# Refining a minibinder against a Flavobacterium DUF4286 protein

The target is a DUF4286 domain-containing protein from Flavobacterium, possibly just one domain of it.

Target sequence: MIIYNVTINITEEIHDAWLLWMNNQHIPEVMATGKFLSARLVRVHVDQPMDTIVFAAQYVCKDKATLEQYYLEDAPKMRQKGLELWGDQALYFRTELEVISEF

Starting 70-residue minibinder: MKKKKYTVKSSADVSIDEYGNYEIDLNLILISKDPDEPPIRVPVGITVPSPELIPKAIEVAKNIVLSMLN

Structure prediction before any mutation:
């Protein structure tokens, strides 16, 4: 299993609106592609004060081949929607995690 | 100040996607103070709407990774 991990830095200005959009629209649209088994949105706590707030959206995918299809078929469209709404007030950092164990 | 466990080097390939956005394929190379520990490569994908944001996005990515590991 692969976790498609998206770390997001947002400004305080957009926080409430961005969180509502993530929960009510964006994450449901990503799940509706049928390529992910589950999703989690978490806040990343940092030790030092920042002008930005850090979240991680974690999408569980069954395998790398399915994630590659998401990149090909859906990902450019999904990224464009966020960029149109939030511009430079949200920065998205994509990494891939492999699940080694679950308990 | 405590000694940092890692320093970071980076390289990036930048392309333009079908919407005119800048795709950054970033490779962060984490170099440990422990000479017996091999470097760690962290691939990071970033998309920004303008080229002026590329340096900021790379710097933010470095800072996030370092804050998690150091």

Every structure here, like every gain, loss or neutral effect, is a computational estimate.

The binder's third strand lies along a target strand, with Gly45 forming a backbone hydrogen bond to target Arg94. Binder Val44, Ile46, Val60, Ala61 and Ile64 surround target Phe93. Nearby, binder Asp17, Glu23 and Thr47 make polar contacts with target Arg79, the latter two also reaching Arg94, while binder Tyr19 and Asn21 rest against a target helix.

Each trial modifies the parent sequence, meaning the best design so far, and is compared with it. Replaced residues always belong to the binder, and the partners they touch belong to the target.

## Trial 1: Positions 18, 47 and 57

The replacements are Glu18 to Asp, Thr47 to Val and Ala57 to Phe. Thr47 hydrogen-bonds to Arg79 and Arg94, while Glu18 grazes Pro76 and Ala57 grazes Phe93.

The combination is expected to hurt badly. Phe57 reaches Leu91, but Asp18 has no lasting partner and Val47 merely rests against Arg79. Losing threonine's hydroxyl beside two arginines is a plausible cause.

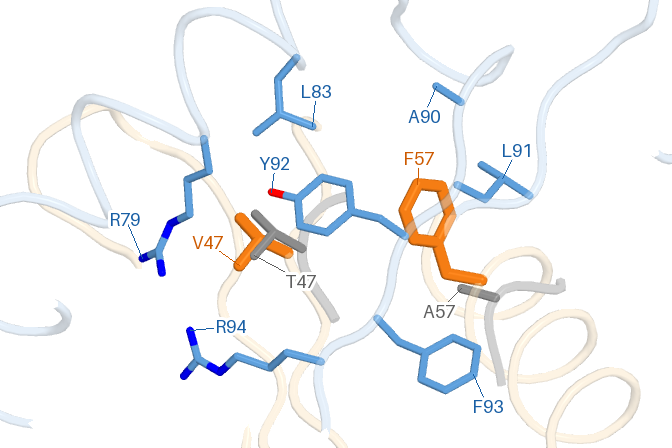
Thr47 to Val and Ala57 to Phe near target Arg79, Leu91, Phe93 and Arg94, with old side chains gray, new ones orange and target residues blue. Each close-up shows one of several predicted models, with close polar atoms joined by dashes; the description keeps to bonds found in a majority of the models.

## Trial 2: Positions 9 and 64

Lys9 to Glu alters a strand residue with no lasting target contact. Ile64 to Met alters a helix residue lying against Thr7 and Phe93.

The pair is predicted to stabilize the complex and is carried forward. Met64 keeps both partners and Glu9 gains none, so the contacts leave the improvement unexplained.

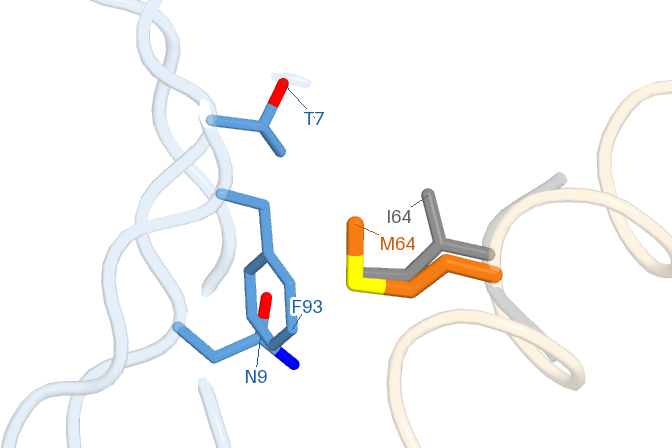
Ile64 to Met beside target Thr7, Asn9 and Phe93.

## Trial 3: Positions 19 and 60

Tyr19 to Glu removes a loop aromatic that covers Pro76, Lys77 and Gln80. Val60 to Thr puts a hydroxyl on a side chain touching Phe93.

Together they are expected to hurt. Glu19 loses Lys77, while Thr60 touches Leu91 and Phe93. A polar group may sit poorly against these hydrophobic residues.

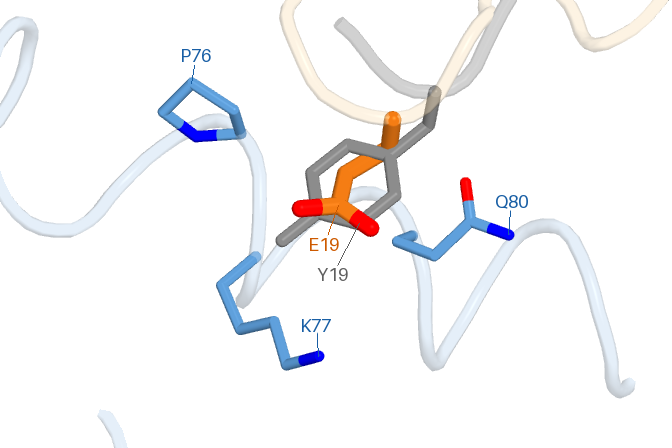
Tyr19 to Glu beside target Pro76, Lys77 and Gln80.

## Trial 4: Positions 23, 57 and 60

This trial combines Glu23 to Asp, Ala57 to Thr and Val60 to Leu. Glu23 forms salt bridges with Arg79 and Arg94, Val60 touches Phe93, and Ala57 only brushes it.

Predicted stability hardly moves, and the parent sequence stays. Asp23 retains both bridges, and Thr57 and Leu60 both meet Phe93. Preserving the charge and the hydrophobic cover seems sufficient here.

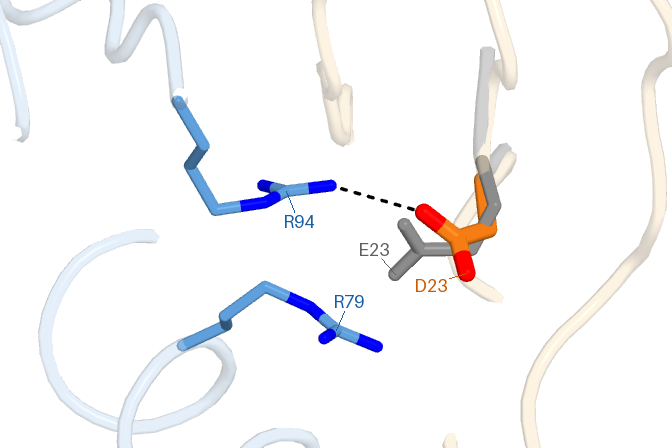
Glu23 to Asp beside target Arg79 and Arg94.

## Trial 5: Positions 63 and 67

Asn63 to Arg and Ser67 to Asp introduce charges at two helix positions without persistent target contacts.

The expected effect is neutral, and neither is kept. The new side chains also find no regular partner, which probably explains the indifference.

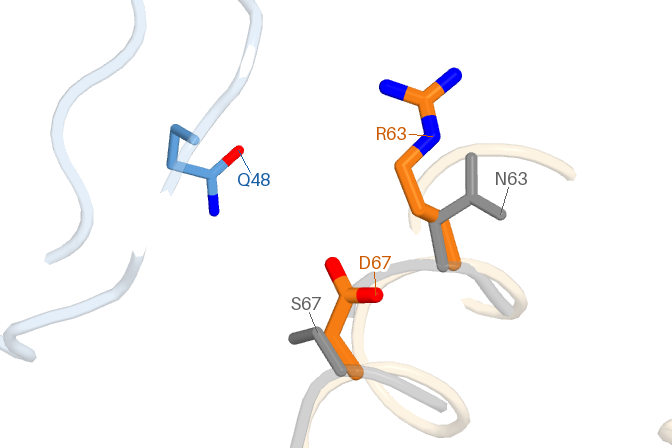
Ser67 to Asp and Asn63 to Arg near target Gln48.

## Trial 6: Positions 19 and 23

Tyr19 to Glu is now paired with Glu23 to Asp. The tyrosine contacts Pro76, Lys77 and Gln80, and the glutamate bridges both arginines.

No real change is predicted, so the parent sequence stands. Glu19 keeps all three partners. Asp23 bridges only Arg94, but binder Asp17 picks up Arg79. Glutamate can thus be tolerated at 19, which casts suspicion on Thr60 in trial 3.

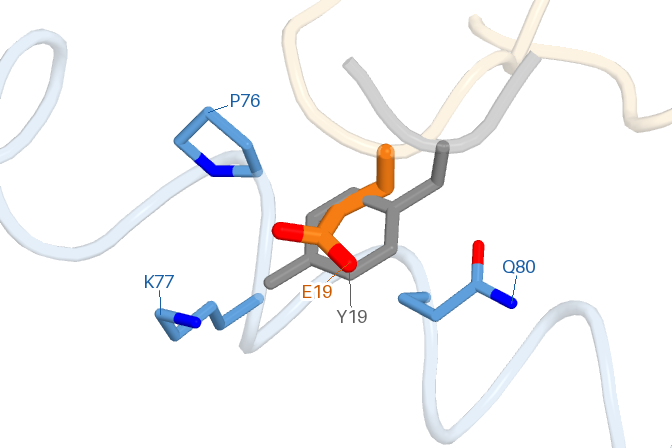
Tyr19 to Glu with target Pro76, Lys77 and Gln80.

## Trial 7: Positions 19, 43 and 53

The replacements are Tyr19 to His, Pro43 to Met and Leu53 to Gln. Tyr19 lies on the target helix, Pro43 skims Arg94 and Thr95, and Leu53 rests on Asp88.

This set is predicted to destabilize the complex severely. Met43 adds no contact, His19 loses Lys77, Gln53 scarcely reaches Asp88, and binder Thr47 loses its hydrogen bond to Arg79. Several small losses may be adding up.

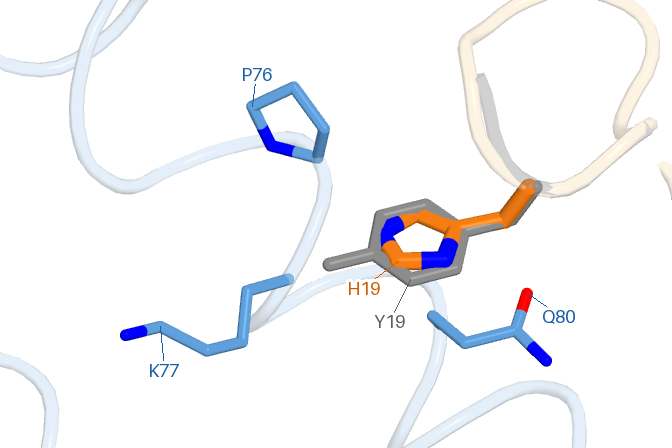
Tyr19 to His near target Pro76, Lys77 and Gln80.

## Trial 8: Positions 63, 65 and 69

Asn63 to Arg, Val65 to Phe and Leu69 to Ala all affect helix residues that lack a consistent target partner.

The trio is expected to help and enters the parent sequence. Phe65 reaches Thr95, Arg63 brushes Gln48 and Pro49, and Ala69 makes no lasting contact. Binder Val60 and Met64 also gain partners. The larger ring probably extends the packed surface, although its contribution is not isolated.

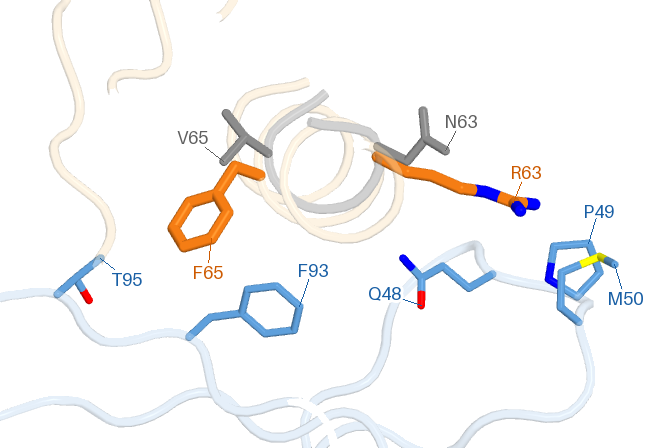
Val65 to Phe and Asn63 to Arg near target Gln48, Pro49, Phe93 and Thr95.

## Trial 9: Positions 45, 63 and 64

Gly45 to Asp accompanies two reversions, Arg63 to Asn and Met64 to Ile. Gly45 pairs with the Arg94 backbone, Arg63 skims Gln48 and Pro49, and Met64 touches Thr7, Val54 and Phe93.

These are predicted to stabilize the complex, and all are adopted. Asp45 keeps the backbone bond and adds a salt bridge to Arg94, though binder Glu23 loses both of its bridges. Asn63 only grazes Gln48, and Ile64 meets Asn9, Val54 and Phe93. With the acids trading places, helix packing may matter as much as the new charge.

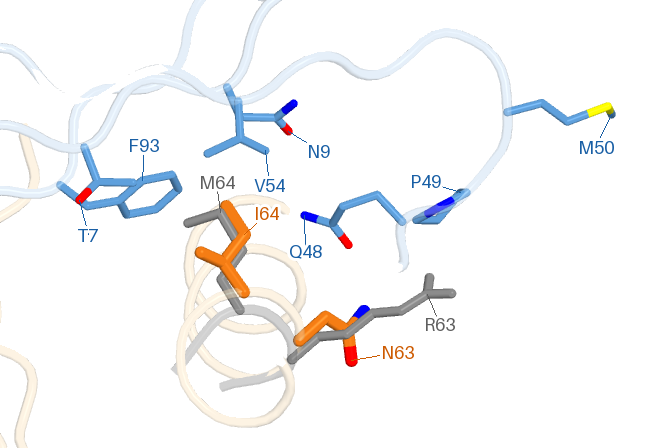
Met64 to Ile and Arg63 to Asn near target Asn9, Gln48, Val54 and Phe93.

## Trial 10: Positions 19, 46 and 68

Here the replacements are Tyr19 to Gln, Ile46 to Tyr and Met68 to Tyr. The old residues touch the target helix, Phe93 and Val44, respectively.

A large loss of stability is predicted. Both new tyrosines keep their partners, but Gln19 holds only Gln80. Binder Asp17 and Thr47 lose their bonds to Arg79, and Phe65 leaves Phe93. A bulky Tyr46 may crowd the hydrophobic cluster.

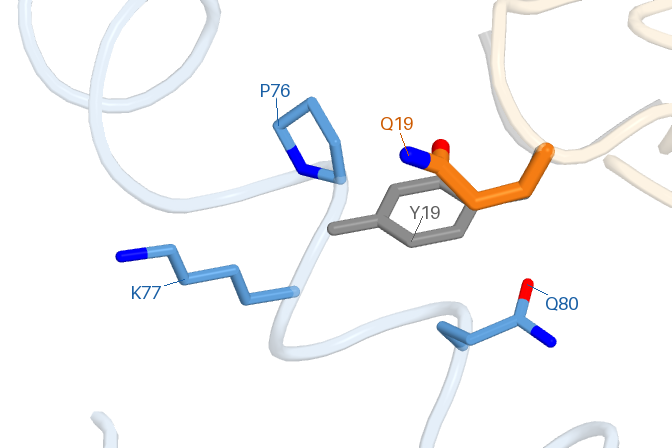
Tyr19 to Gln beside target Pro76, Lys77 and Gln80.

## Trial 11: Positions 45, 60 and 65

This trial makes Asp45 to Gly, Val60 to Thr and Phe65 to Val. Asp45 bridges Arg94, Val60 contacts Asn9, Leu91 and Phe93, and Phe65 covers Phe93 and Thr95.

The result is expected to hurt. Gly45 keeps the backbone bond and binder Glu23 recovers both bridges, so the helix is the likelier problem. Val65 falls short of the target, and Thr60 again places a hydroxyl beside hydrophobic partners.

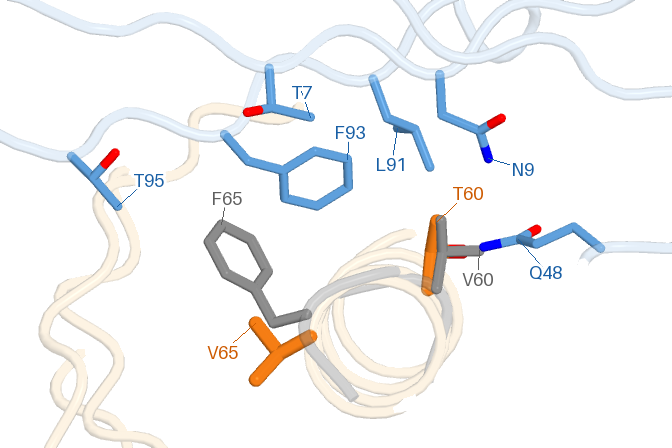
Val60 to Thr and Phe65 to Val near target Leu91, Phe93 and Thr95.

## Trial 12: Positions 45, 61 and 64

Asp45 to Ser removes an acid from beside Arg94. Ala61 to Leu enlarges a residue facing Phe93, and Ile64 to Lys charges one touching Asn9, Val54 and Phe93.

The set is predicted to destabilize the complex sharply. Ser45 loses the salt bridge, and Leu61 still meets Phe93. Lys64 hydrogen-bonds to Asn9 but gives up the hydrophobic contacts, probably a poor exchange.

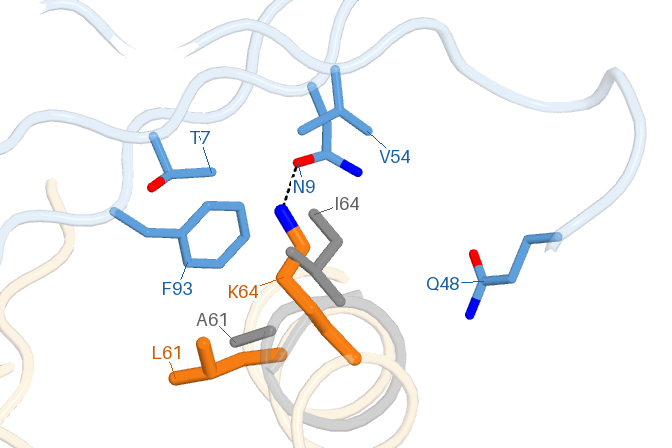
Ile64 to Lys and Ala61 to Leu near target Asn9, Val54 and Phe93.

## Trial 13: Positions 17 and 64

The replacements are Asp17 to Leu and Ile64 to Leu. Asp17 bridges Arg79, while Ile64 sits against Asn9, Val54 and Phe93.

They are expected to hurt considerably. Leu64 loses only Asn9, but Leu17 has no lasting partner and binder Tyr19 comes off the target helix. The aspartate may help position that loop.

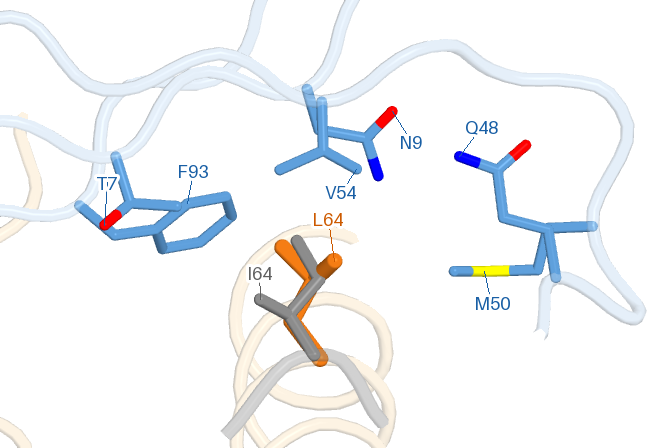
Ile64 to Leu beside target Asn9, Val54 and Phe93.

## Trial 14: Positions 45 and 48

Asp45 to Val and Val48 to Lys both fall in the third strand, where Asp45 engages Arg94 and Val48 lightly touches Leu91.

The complex is predicted to be much less stable. Lys48 gains a salt bridge to Asp88, but Val45 cannot form one with Arg94. Binder Thr47 also loses its bond to Arg79, and Phe65 leaves Phe93, suggesting a disturbed fit.

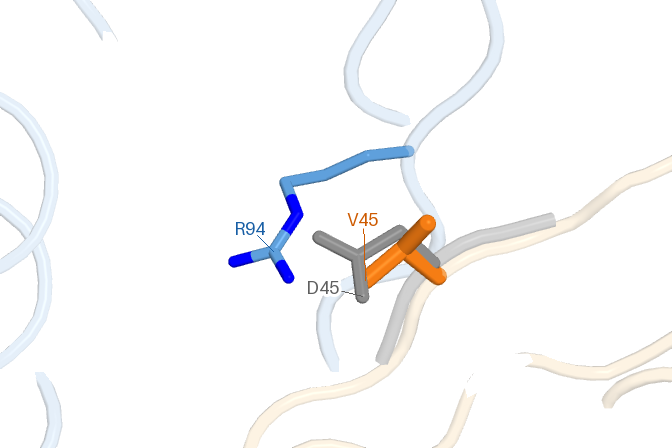
Asp45 to Val beside target Arg94.

## Trial 15: Positions 45, 53 and 63

This trial combines Asp45 to Gly, Leu53 to Ile and Asn63 to Arg. Asp45 bridges Arg94, Leu53 leans on Asp88, and Asn63 grazes Gln48.

The combination is expected to help and becomes the parent sequence. Gly45 preserves strand pairing while binder Glu23 takes over the Arg94 bridge, so an acid at 45 appears dispensable. Ile53 stays on Asp88, binder Lys56 gains a bridge to it, and Arg63 settles against Pro49. These gains may outweigh the loss of binder Asp17's bridge to Arg79.

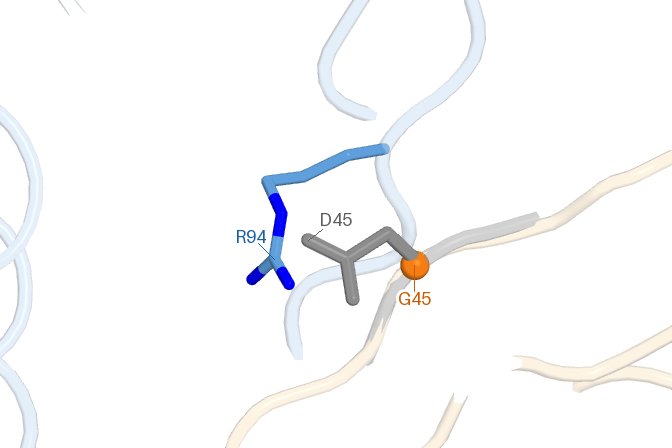
Asp45 to Gly beside target Arg94.

## Trial 16: Positions 53 and 65

Ile53 to Tyr adds a ring next to Asp88, while Phe65 to Leu removes one from Phe93 and Thr95.

The pair is predicted to destabilize the complex greatly. Tyr53 still touches Asp88, but Leu65 loses steady contact. As in trial 11, a smaller aliphatic residue at 65 seems unable to span the gap, though Tyr53 may share responsibility.

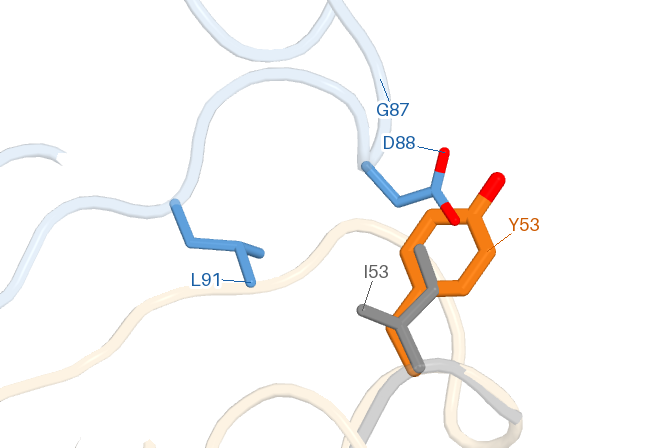
Ile53 to Tyr near target Gly87, Asp88 and Leu91.

## Trial 17: Positions 47, 63 and 68

The replacements are Thr47 to Tyr, Arg63 to Tyr and Met68 to Leu. Thr47 hydrogen-bonds to both arginines, Arg63 rests on Pro49, and Met68 skims Val44 and Val46.

This is expected to hurt. Yet Tyr47 keeps the hydrogen bonds, Tyr63 adds one to the Asp47 backbone, and Leu68 meets Val46. Binder Ile64 loses Val54, but the contacts offer no clear explanation.

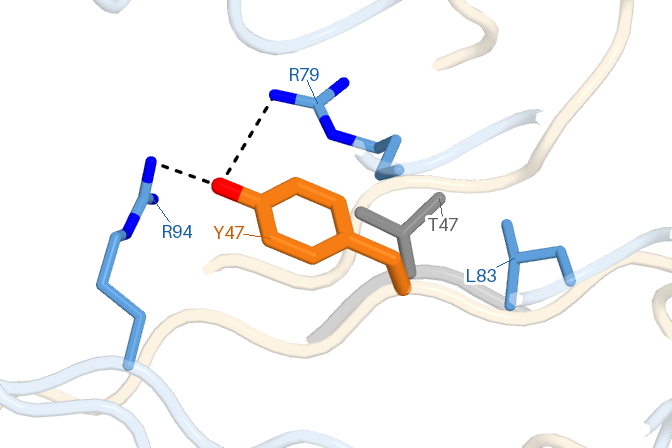
Thr47 to Tyr among target Arg79, Leu83 and Arg94.

## Trial 18: Positions 17, 47 and 61

Asp17 to Val joins Thr47 to Asp and Ala61 to Leu. Asp17 now only brushes Arg79, Thr47 bonds to both arginines, and Ala61 faces Phe93.

A steep drop in stability is predicted. Asp47 bridges both arginines and Leu61 touches Phe93, but Val17 has no partner, and binder Tyr19, Asn21 and Arg63 each lose a contact. Leu61 may wedge the surfaces apart, or Val17 may unsettle the loop.

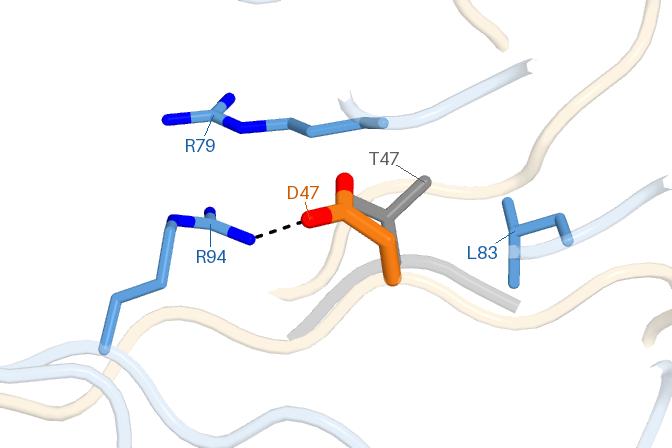
Thr47 to Asp among target Arg79, Leu83 and Arg94.

## Trial 19: Positions 56, 65 and 67

The replacements are Lys56 to Arg, Phe65 to Trp and Ser67 to Asn. Lys56 bridges Asp88 and touches Leu91, Phe65 covers Phe93 and Thr95, and Ser67 meets Val46 and the Asp47 backbone.

Stability is expected to stay about level, so the parent sequence is retained. Arg56 keeps the bridge, Trp65 covers the same residues, and Asn67 preserves the backbone hydrogen bond. Each apparently does much the same job as its predecessor.

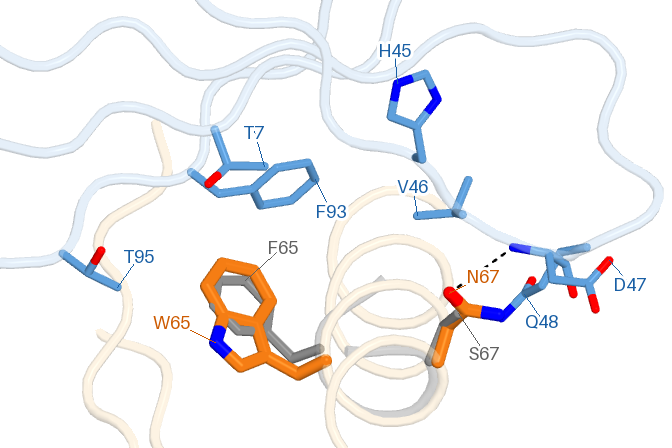
Ser67 to Asn and Phe65 to Trp near target Val46, Asp47, Phe93 and Thr95.

## The final design

The best design comes from trial 15: MKKKKYTVESSADVSIDEYGNYEIDLNLILISKDPDEPPIRVPVGITVPSPEIIPKAIEVAKRIFLSMAN

Its net replacements are Lys9 to Glu, Leu53 to Ile, Asn63 to Arg, Val65 to Phe and Leu69 to Ala. It is predicted to form a far more stable complex than the start, with a confidently modelled interface.

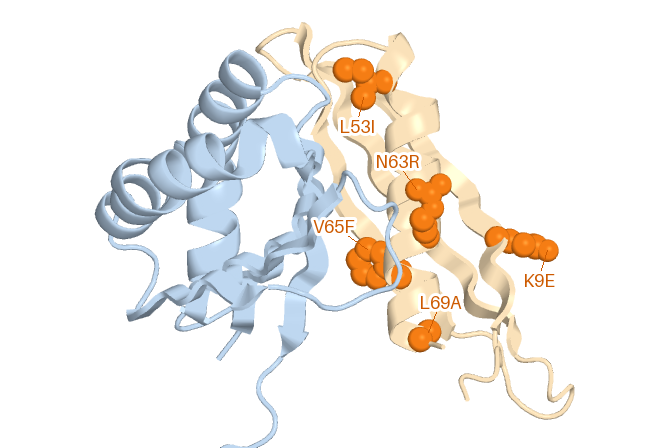
The whole final complex, with the target pale blue, the binder pale orange and side chains that differ from the start as orange spheres.

## What this target wants

The predictions favor hydrophobic cover for target Phe93, supplied by binder Val44, Ile46, Val60, Ala61 and Ile64. An aromatic at 65, Phe or Trp, extends that cover to target Thr95. Every trial with Thr60, Lys64, Leu61, Tyr46 or a return to an aliphatic residue at 65 fares worse, although none tests these alone.

Around target Arg79 and Arg94, the models favor backbone pairing at binder position 45, an acid at 23 and threonine at 47. The hydrogen bond from Thr47 to Arg79 disappears in many of the largest predicted losses. Binder Tyr19 and Asn21 hold the target helix, and hydrophobic residues are best avoided at nearby position 17.

At the edges, the predictions favor binder Ile53 and a positive residue at 56 beside target Asp88, with Arg63 on target Pro49 and a small polar residue at 67 bonding to the target's Asp47 backbone. An added salt bridge brings no assured benefit when neighboring contacts are lost.